Client: How does a binder grip a patch where greasy methionines and an aromatic ring lie among positively charged side chains? My target is formate dehydrogenase from a Gammaproteobacteria bacterium, and the binder is a 72-residue minibinder.

Target: MTRPVKMINQIALNMSANGSHDEVALQVAQHLEKFWTGTMKTRVIKQCSIENTEFSLISRKALHYLEAMQKAKPS

Starting binder: SLEDKILKVADILEKVVDDIKGLMSKKEEKEIREIIKRIRKTAKTDVKEALIALNSLINMLKEIAEEAAKRQ

Consultant: It has to cover the nonpolar surface while giving nearby polar groups partners. At the start, the binder's second and third helices lie against the target's Met7, Phe35 and Met40, and its glutamates pair with the target's Arg3, Lys34 and Arg43. All structures and binding changes here are computed predictions, not measurements.

Client: What happens with Ser25Phe, Glu31Tyr and Ala50Gly in the binder?

Consultant: The design ranks lower, so the start remains our baseline. On helix 2, Tyr31 rests against the target's Thr39 and Met40 but gives up the glutamate's salt bridge to target Arg43. The loop's Phe25 only grazes target Met1, and Gly50, like the alanine, hardly reaches target Phe35. The lost charge pair or a flexible glycine in helix 3 could be responsible.

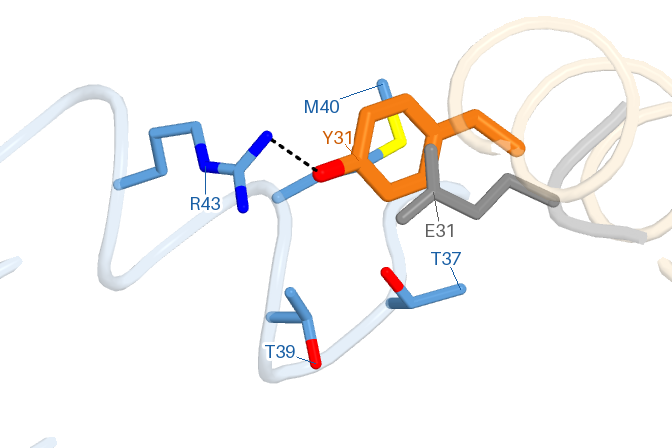
Glu31Tyr, with the old side chain gray, the new one orange, and target Thr37, Thr39, Met40 and Arg43 blue. Dashes in these pictures mark polar contacts in a single prediction; the text goes by what most predictions agree on, which may be fewer bonds.

Client: And Ala50Ser alone?

Consultant: The modelled interaction gets stronger, and this becomes the baseline. Serine only brushes target Phe35, as alanine does, so its own contacts don't explain the gain. The neighbors may settle differently: target Lys34 trades binder Glu49 and Thr42 for a salt bridge with binder Asp46, Glu49 hydrogen-bonds to target His31, and binder Ile52 reaches target Ile11.

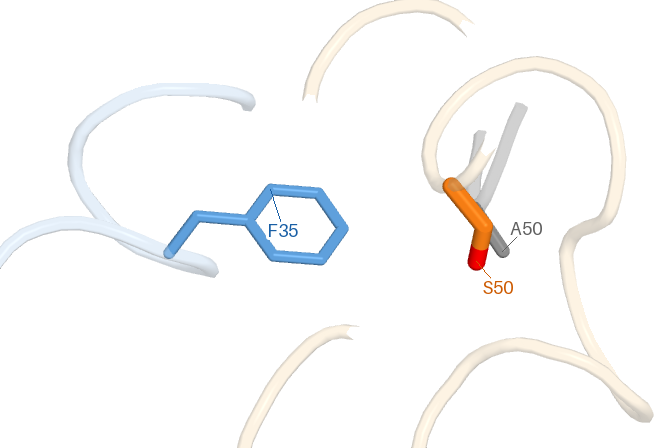
Ala50Ser beside target Phe35.

Client: What about Glu63Gln with Glu67Asp?

Consultant: It ranks about level, and neither swap is kept. On helix 3, Gln63 turns a glancing contact with target Lys6 into a hydrogen bond, while the shorter Asp67 preserves the salt bridge to target Arg3. That flexible arginine seems able to meet either acid.

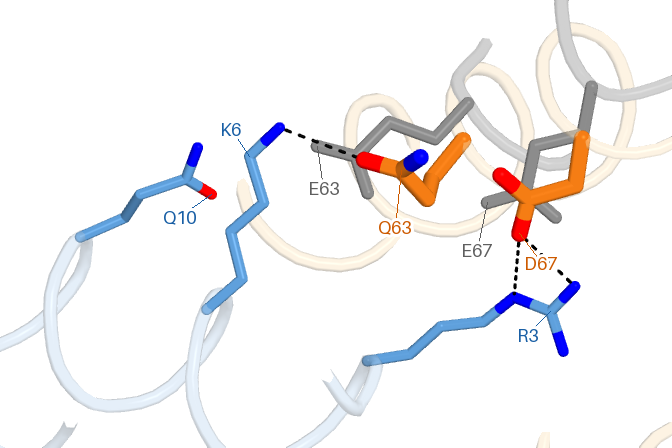
Glu63Gln and Glu67Asp with target Arg3, Lys6 and Gln10.

Client: How do Glu31Ile, Asp46Glu and Ala53Ile fare?

Consultant: They come out far behind in the prediction, with no reliable placement on the target. Ile31 removes the acid that pairs with target Arg43, Glu46 lengthens the loop's partner for target Lys34, and Ile53 adds bulk beside target Phe35. Without trustworthy new contacts, the blame can't be divided.

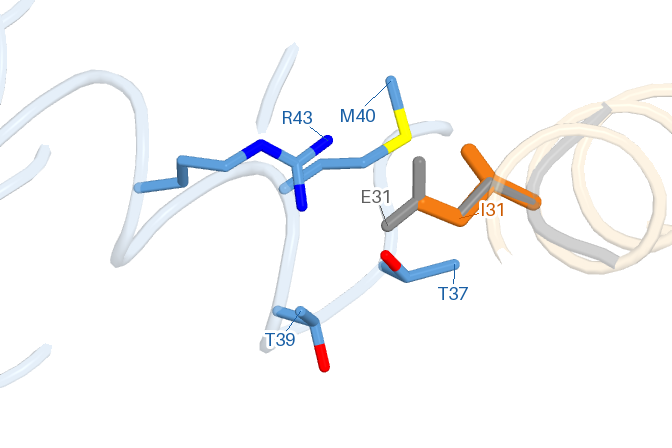
Glu31Ile laid onto the earlier design's pose, near target Thr37, Thr39, Met40 and Arg43.

Client: What do Lys27Gln, Glu31Asp and Ile39Val do?

Consultant: This design is expected to be a stronger binder, and all three helix 2 swaps join the baseline. Gln27 removes a positive charge near target Arg43 and lies against target Thr39. Asp31 loses the Arg43 salt bridge but hydrogen-bonds to target Thr37 and still touches target Met40. The smaller Val39 stays on target Phe35, whose backbone gains a hydrogen bond from binder Arg38. Less repulsion and added hydrogen bonds are plausible reasons, though no swap is isolated.

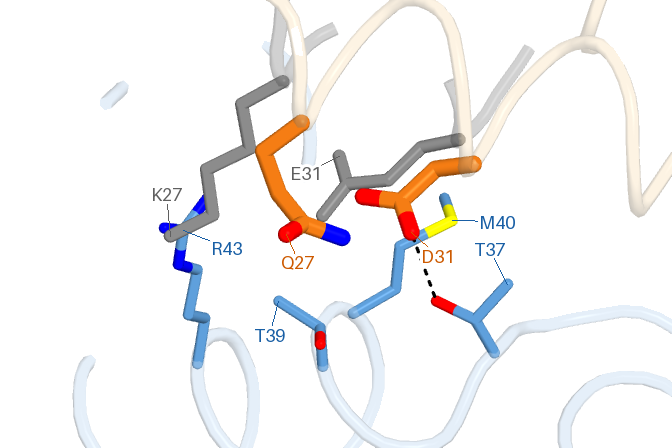
Glu31Asp and Lys27Gln with target Thr37, Thr39, Met40 and Arg43.

Client: Suppose we add Arg38Lys and Val39Phe?

Consultant: The modelled interaction gets much weaker. Binder Arg38 hydrogen-bonds to the backbone of both Phe35 and Trp36 in the target, whereas lysine keeps only the Trp36 bond. Phe39, despite its size, scarcely meets target Phe35, and binder Ile35 loses that contact. Arginine's broad, forked tip probably spans the backbone better, but the bulky ring may also disturb the fit.

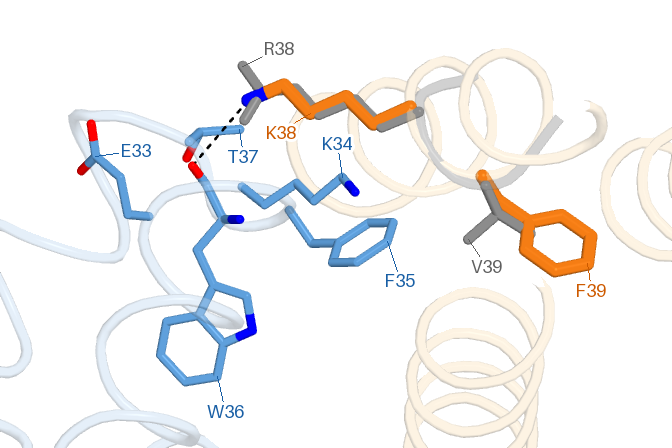
Arg38Lys and Val39Phe with target Lys34, Phe35 and Trp36.

Client: And Ile64Leu with Glu67Asp?

Consultant: The prediction is essentially unchanged, so the baseline stays. Near the end of helix 3, Leu64 leans on target Arg3 just as isoleucine does, and Asp67 again holds the salt bridge to it. Both swaps conserve the local chemistry.

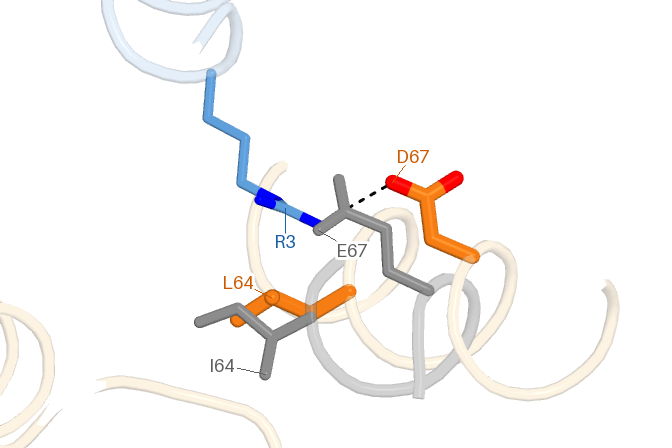
Glu67Asp and Ile64Leu around target Arg3.

Client: Where do Ile35Leu, Arg38Ser and Lys48Glu land?

Consultant: The design ranks far lower. Ser38 still touches target Phe35 but makes neither of arginine's backbone hydrogen bonds, presumably being too short. Leu35 only skims the target's Phe35 and Met40, where isoleucine sits firmly, and Glu48 loses a faint contact with target Asn18. The loosened hold of helix 2 looks the likelier cause.

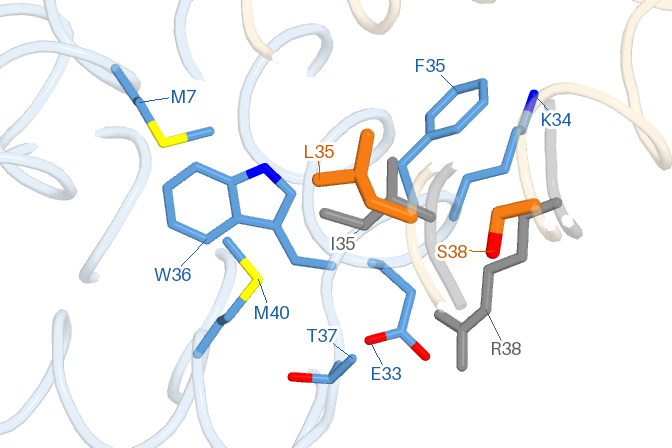
Arg38Ser and Ile35Leu with target Met7, Phe35, Trp36 and Met40.

Client: What about Arg38Phe with Glu63Arg?

Consultant: That is expected to be a much weaker binder, and its position on the target is uncertain. A phenyl ring cannot donate the hydrogen bonds that Arg38 gives the target backbone, and Arg63 would bring positive charge near the target's Arg3 and Lys6. Either could hurt.

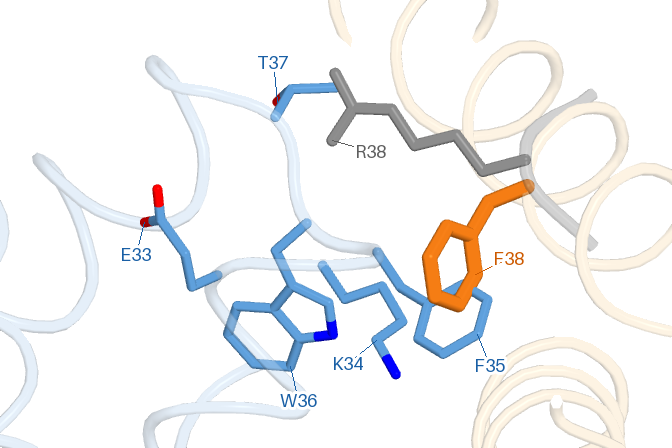
Arg38Phe overlaid on the earlier design's pose, by target Phe35, Trp36 and Thr37.

Client: How does Glu49Asp compare?

Consultant: It comes out about even and isn't adopted. The shorter acid on helix 3 retains the hydrogen bond to target His31 and the contact with target Phe35, and adds a salt bridge to target Lys34. That lysine already has binder Asp46 as a partner, which may be why another adds little.

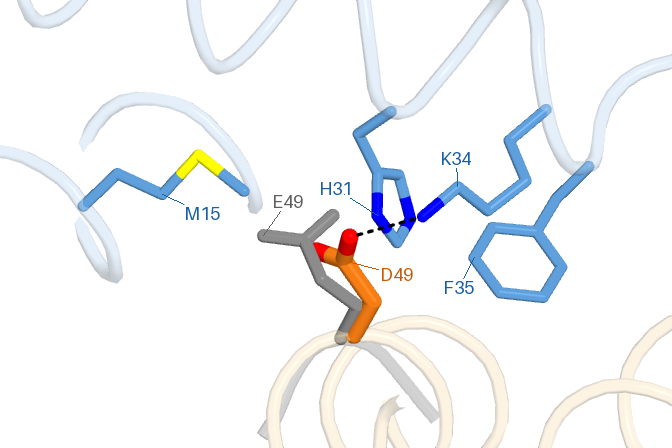
Glu49Asp with target Met15, His31, Lys34 and Phe35.

Client: And Glu28Ala plus Lys48Leu?

Consultant: The ranking hardly moves, and the baseline stands. Ala28 drops a salt bridge to target Arg3, which also loses its contacts with binder Ile64 and Glu67. Leu48 finds no lasting partner where lysine grazes target Asn18. The contacts around Arg3 seem to contribute little, perhaps because water competes well for such charges.

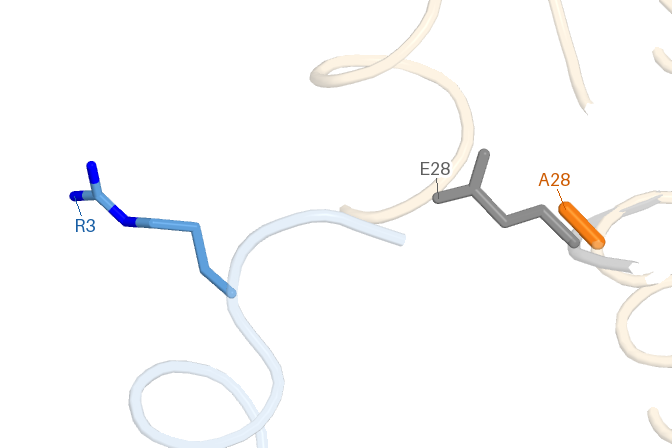
Glu28Ala beside target Arg3.

Client: What does Ala53His do by itself?

Consultant: It comes out far behind in the prediction. Alanine on helix 3 touches only target Phe35, while histidine also reaches the target's Met7, His31 and Trp36 and hydrogen-bonds to His31. However, binder Ile35 loses its contact with Phe35, and binder Glu49 its bond to His31. The ring may crowd its neighbors in this setting, so that more contacts make a poorer fit.

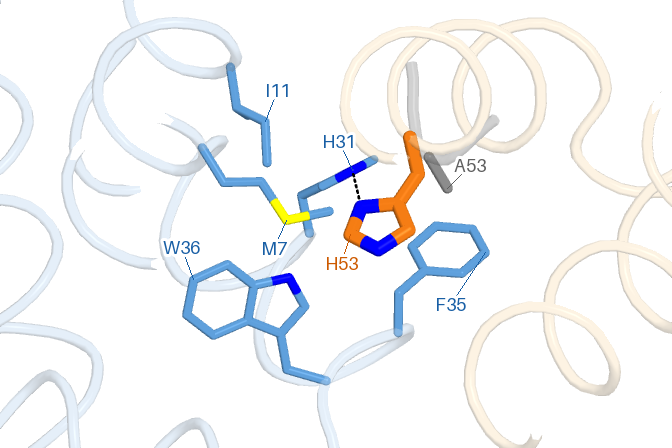
Ala53His among target Met7, Ile11, His31, Phe35 and Trp36.

Client: How about Arg38Leu, Glu49Thr and Ile52Asn?

Consultant: The design ranks much lower, with no dependable bound arrangement. Leucine cannot replace arginine's bonds to the target backbone, Thr49 removes the acid bonded to target His31, and Asn52 puts a polar group where isoleucine covers the target's Ile11, Met15 and His31. Any of these might contribute.

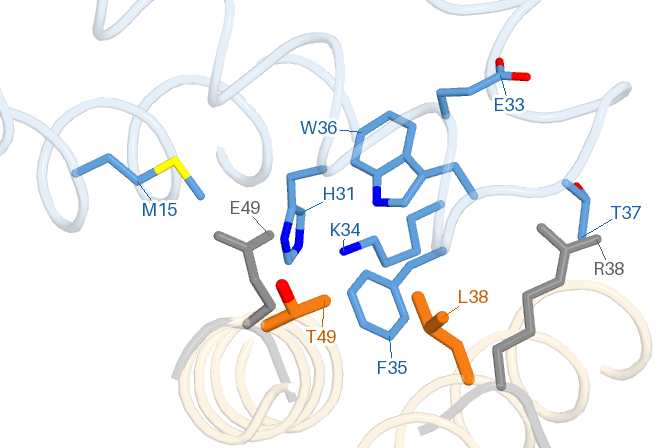
Arg38Leu and Glu49Thr placed on the earlier design's pose, with target His31, Lys34, Phe35 and Trp36.

Client: What follows from Glu34Tyr with Ala53Ile?

Consultant: The modelled interaction is about as strong as before, so neither is kept. On helix 2, Tyr34 extends the glutamate's contact with target Thr37 to the adjoining Phe35 and Trp36, and Ile53 adds target Met7. Meanwhile binder Ile35 leaves Phe35, and binder Arg38 exchanges its usual backbone bonds for one to target Lys34. Gains and losses may cancel.

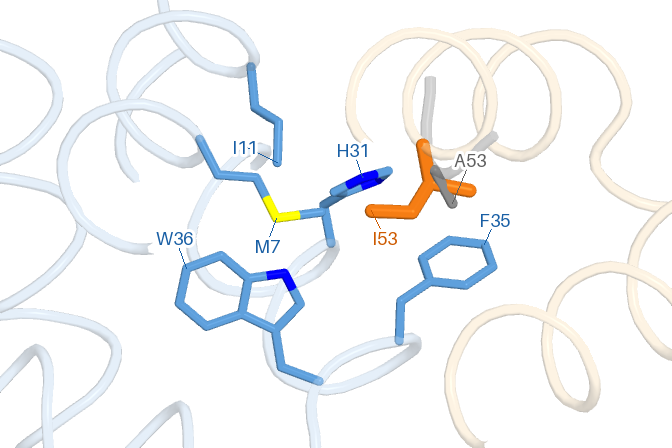
Ala53Ile with target Met7, Ile11, His31, Phe35 and Trp36.

Client: And Ile35Gln together with Ala53His?

Consultant: The pair comes out ahead in the prediction and becomes the baseline. His53 sits against the target's Met7, His31 and Phe35, hydrogen-bonding to His31. Gln35 keeps isoleucine's contact with target Met40 but leaves Phe35. Binder Ser56 gains target Met7, although some hydrogen bonds go, including binder Asn59's to target Gln10.

Since Ala53His alone ranks far lower on the same baseline, Gln35 makes the difference when histidine is present. Perhaps flexible glutamine leaves room for the ring where branched isoleucine cannot. Its effect without histidine is unknown.

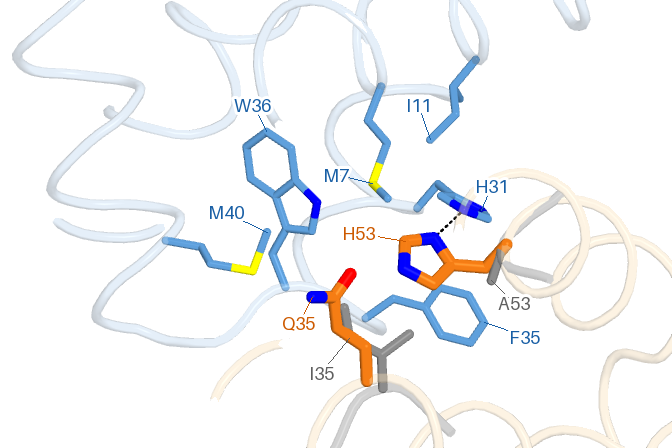
Ala53His and Ile35Gln with target Met7, His31, Phe35 and Met40.

Client: What does Ser56Ala change?

Consultant: It ranks about the same, and serine stays. Alanine on helix 3 touches the same target residues, Met7 and Ile11, and binder Asn59 regains its bond to target Gln10. The hydroxyl appears dispensable against these nonpolar side chains.

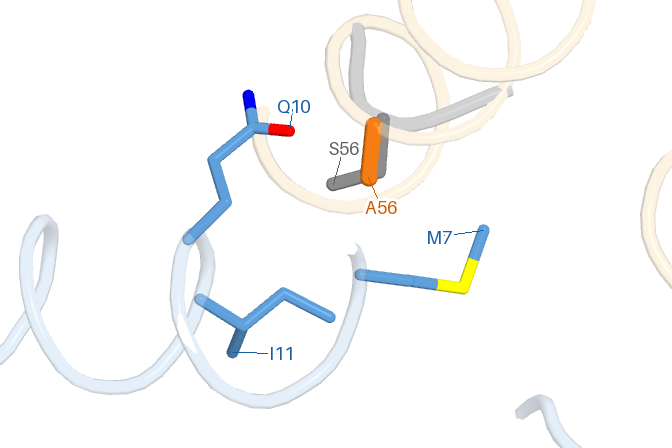
Ser56Ala beside target Met7, Gln10 and Ile11.

Client: What about His53Ile and Glu67Met?

Consultant: The modelled interaction gets far weaker, and no convincing complex emerges. Ile53 cannot make histidine's hydrogen bond to target His31, and Met67 cannot form a salt bridge with target Arg3. An earlier design loses that bridge harmlessly, which points tentatively to position 53. Isoleucine is tolerated there alongside binder Tyr34 and Ile35, so its effect probably depends on its neighbors.

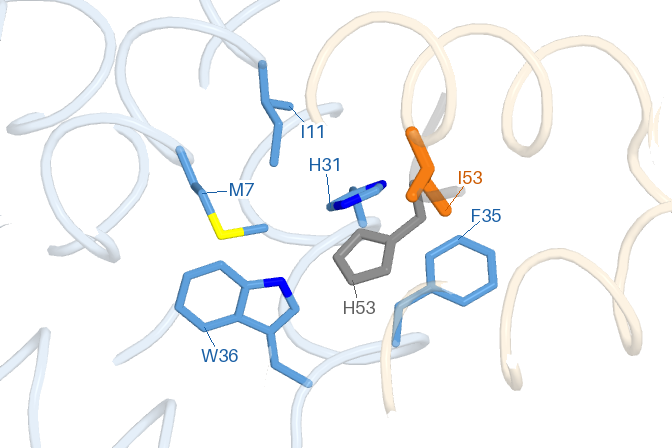
His53Ile with target Met7, Ile11, His31, Phe35 and Trp36.

Client: How do Asp31Glu and Asp46Asn fare?

Consultant: They come out level and aren't carried forward. Glu31 trades the hydrogen bond to target Thr37 for one to target Thr39 and restores the salt bridge to target Arg43, while binder Gln27 loses Thr39. In the loop, neutral Asn46 lets go of target Lys34. Either these contacts matter little or the changes offset each other.

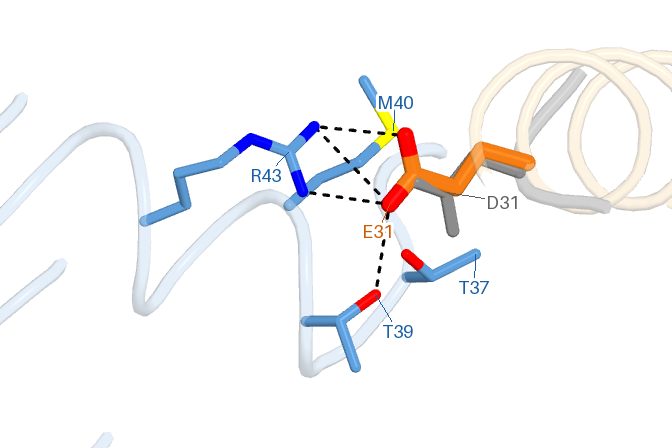
Asp31Glu near target Thr37, Thr39, Met40 and Arg43.

Client: And Gln35Asp?

Consultant: It is expected to be a far weaker binder, with no reliable docked structure. Glutamine lies against target Met40, whereas aspartate is shorter and charged. Burying an unpaired acid beside methionine is probably costly, though there are no new contacts to confirm that.

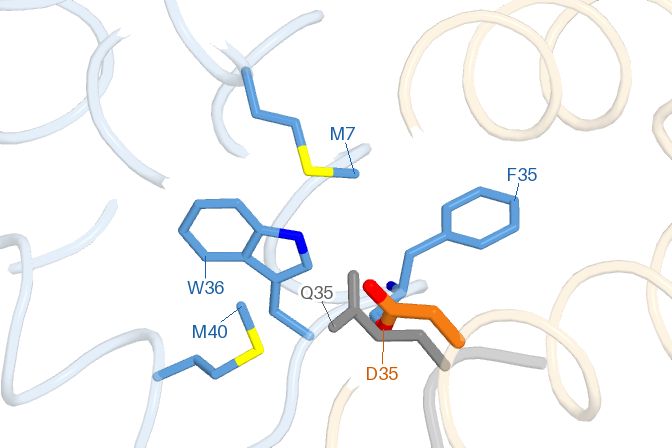
Gln35Asp with target Met7, Phe35, Trp36 and Met40.

Client: Which design is best overall?

Consultant: The one carrying Lys27Gln, Glu31Asp, Ile35Gln, Ile39Val, Ala50Ser and Ala53His. It ranks far higher than the start, and its interface is predicted with confidence.

Final binder: SLEDKILKVADILEKVVDDIKGLMSKQEEKDIREQIKRVRKTAKTDVKESLIHLNSLINMLKEIAEEAAKRQ

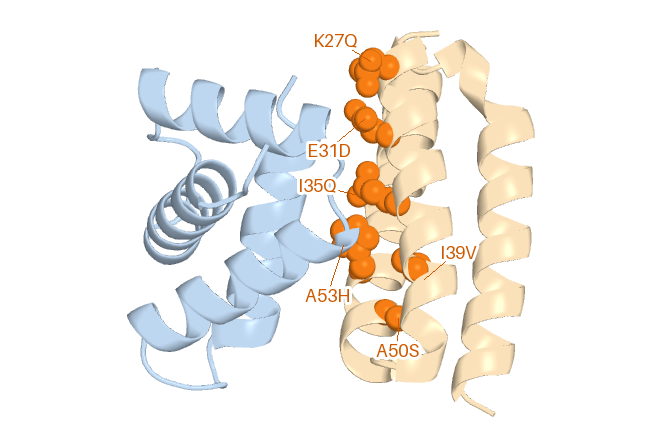
The whole final complex, with the target pale blue, the binder pale orange and side chains that differ from the start as orange spheres.

Client: So what does this target want from a binder?

Consultant: The predictions favor a close fit around target Phe35, supplied by binder Arg38, Val39, Thr42, Glu49 and His53. They favor arginine at binder position 38 for bonding to the target backbone: every design replacing it ranks far lower, though always with other swaps. His53 is favored when paired with neutral, flexible Gln35 against target Met40.

Around that center, the binder does well with serine at 50, an acid at 31 and 49, neutral glutamine at 27, a small side chain at 56, and nonpolar Ile52 and Met60. The contacts with target Arg3 are more forgiving. The predictions argue against aspartate at binder position 35, His53 alongside Ile35 and, less certainly, a bulky ring at 39 or a hydrophobic side chain at 31.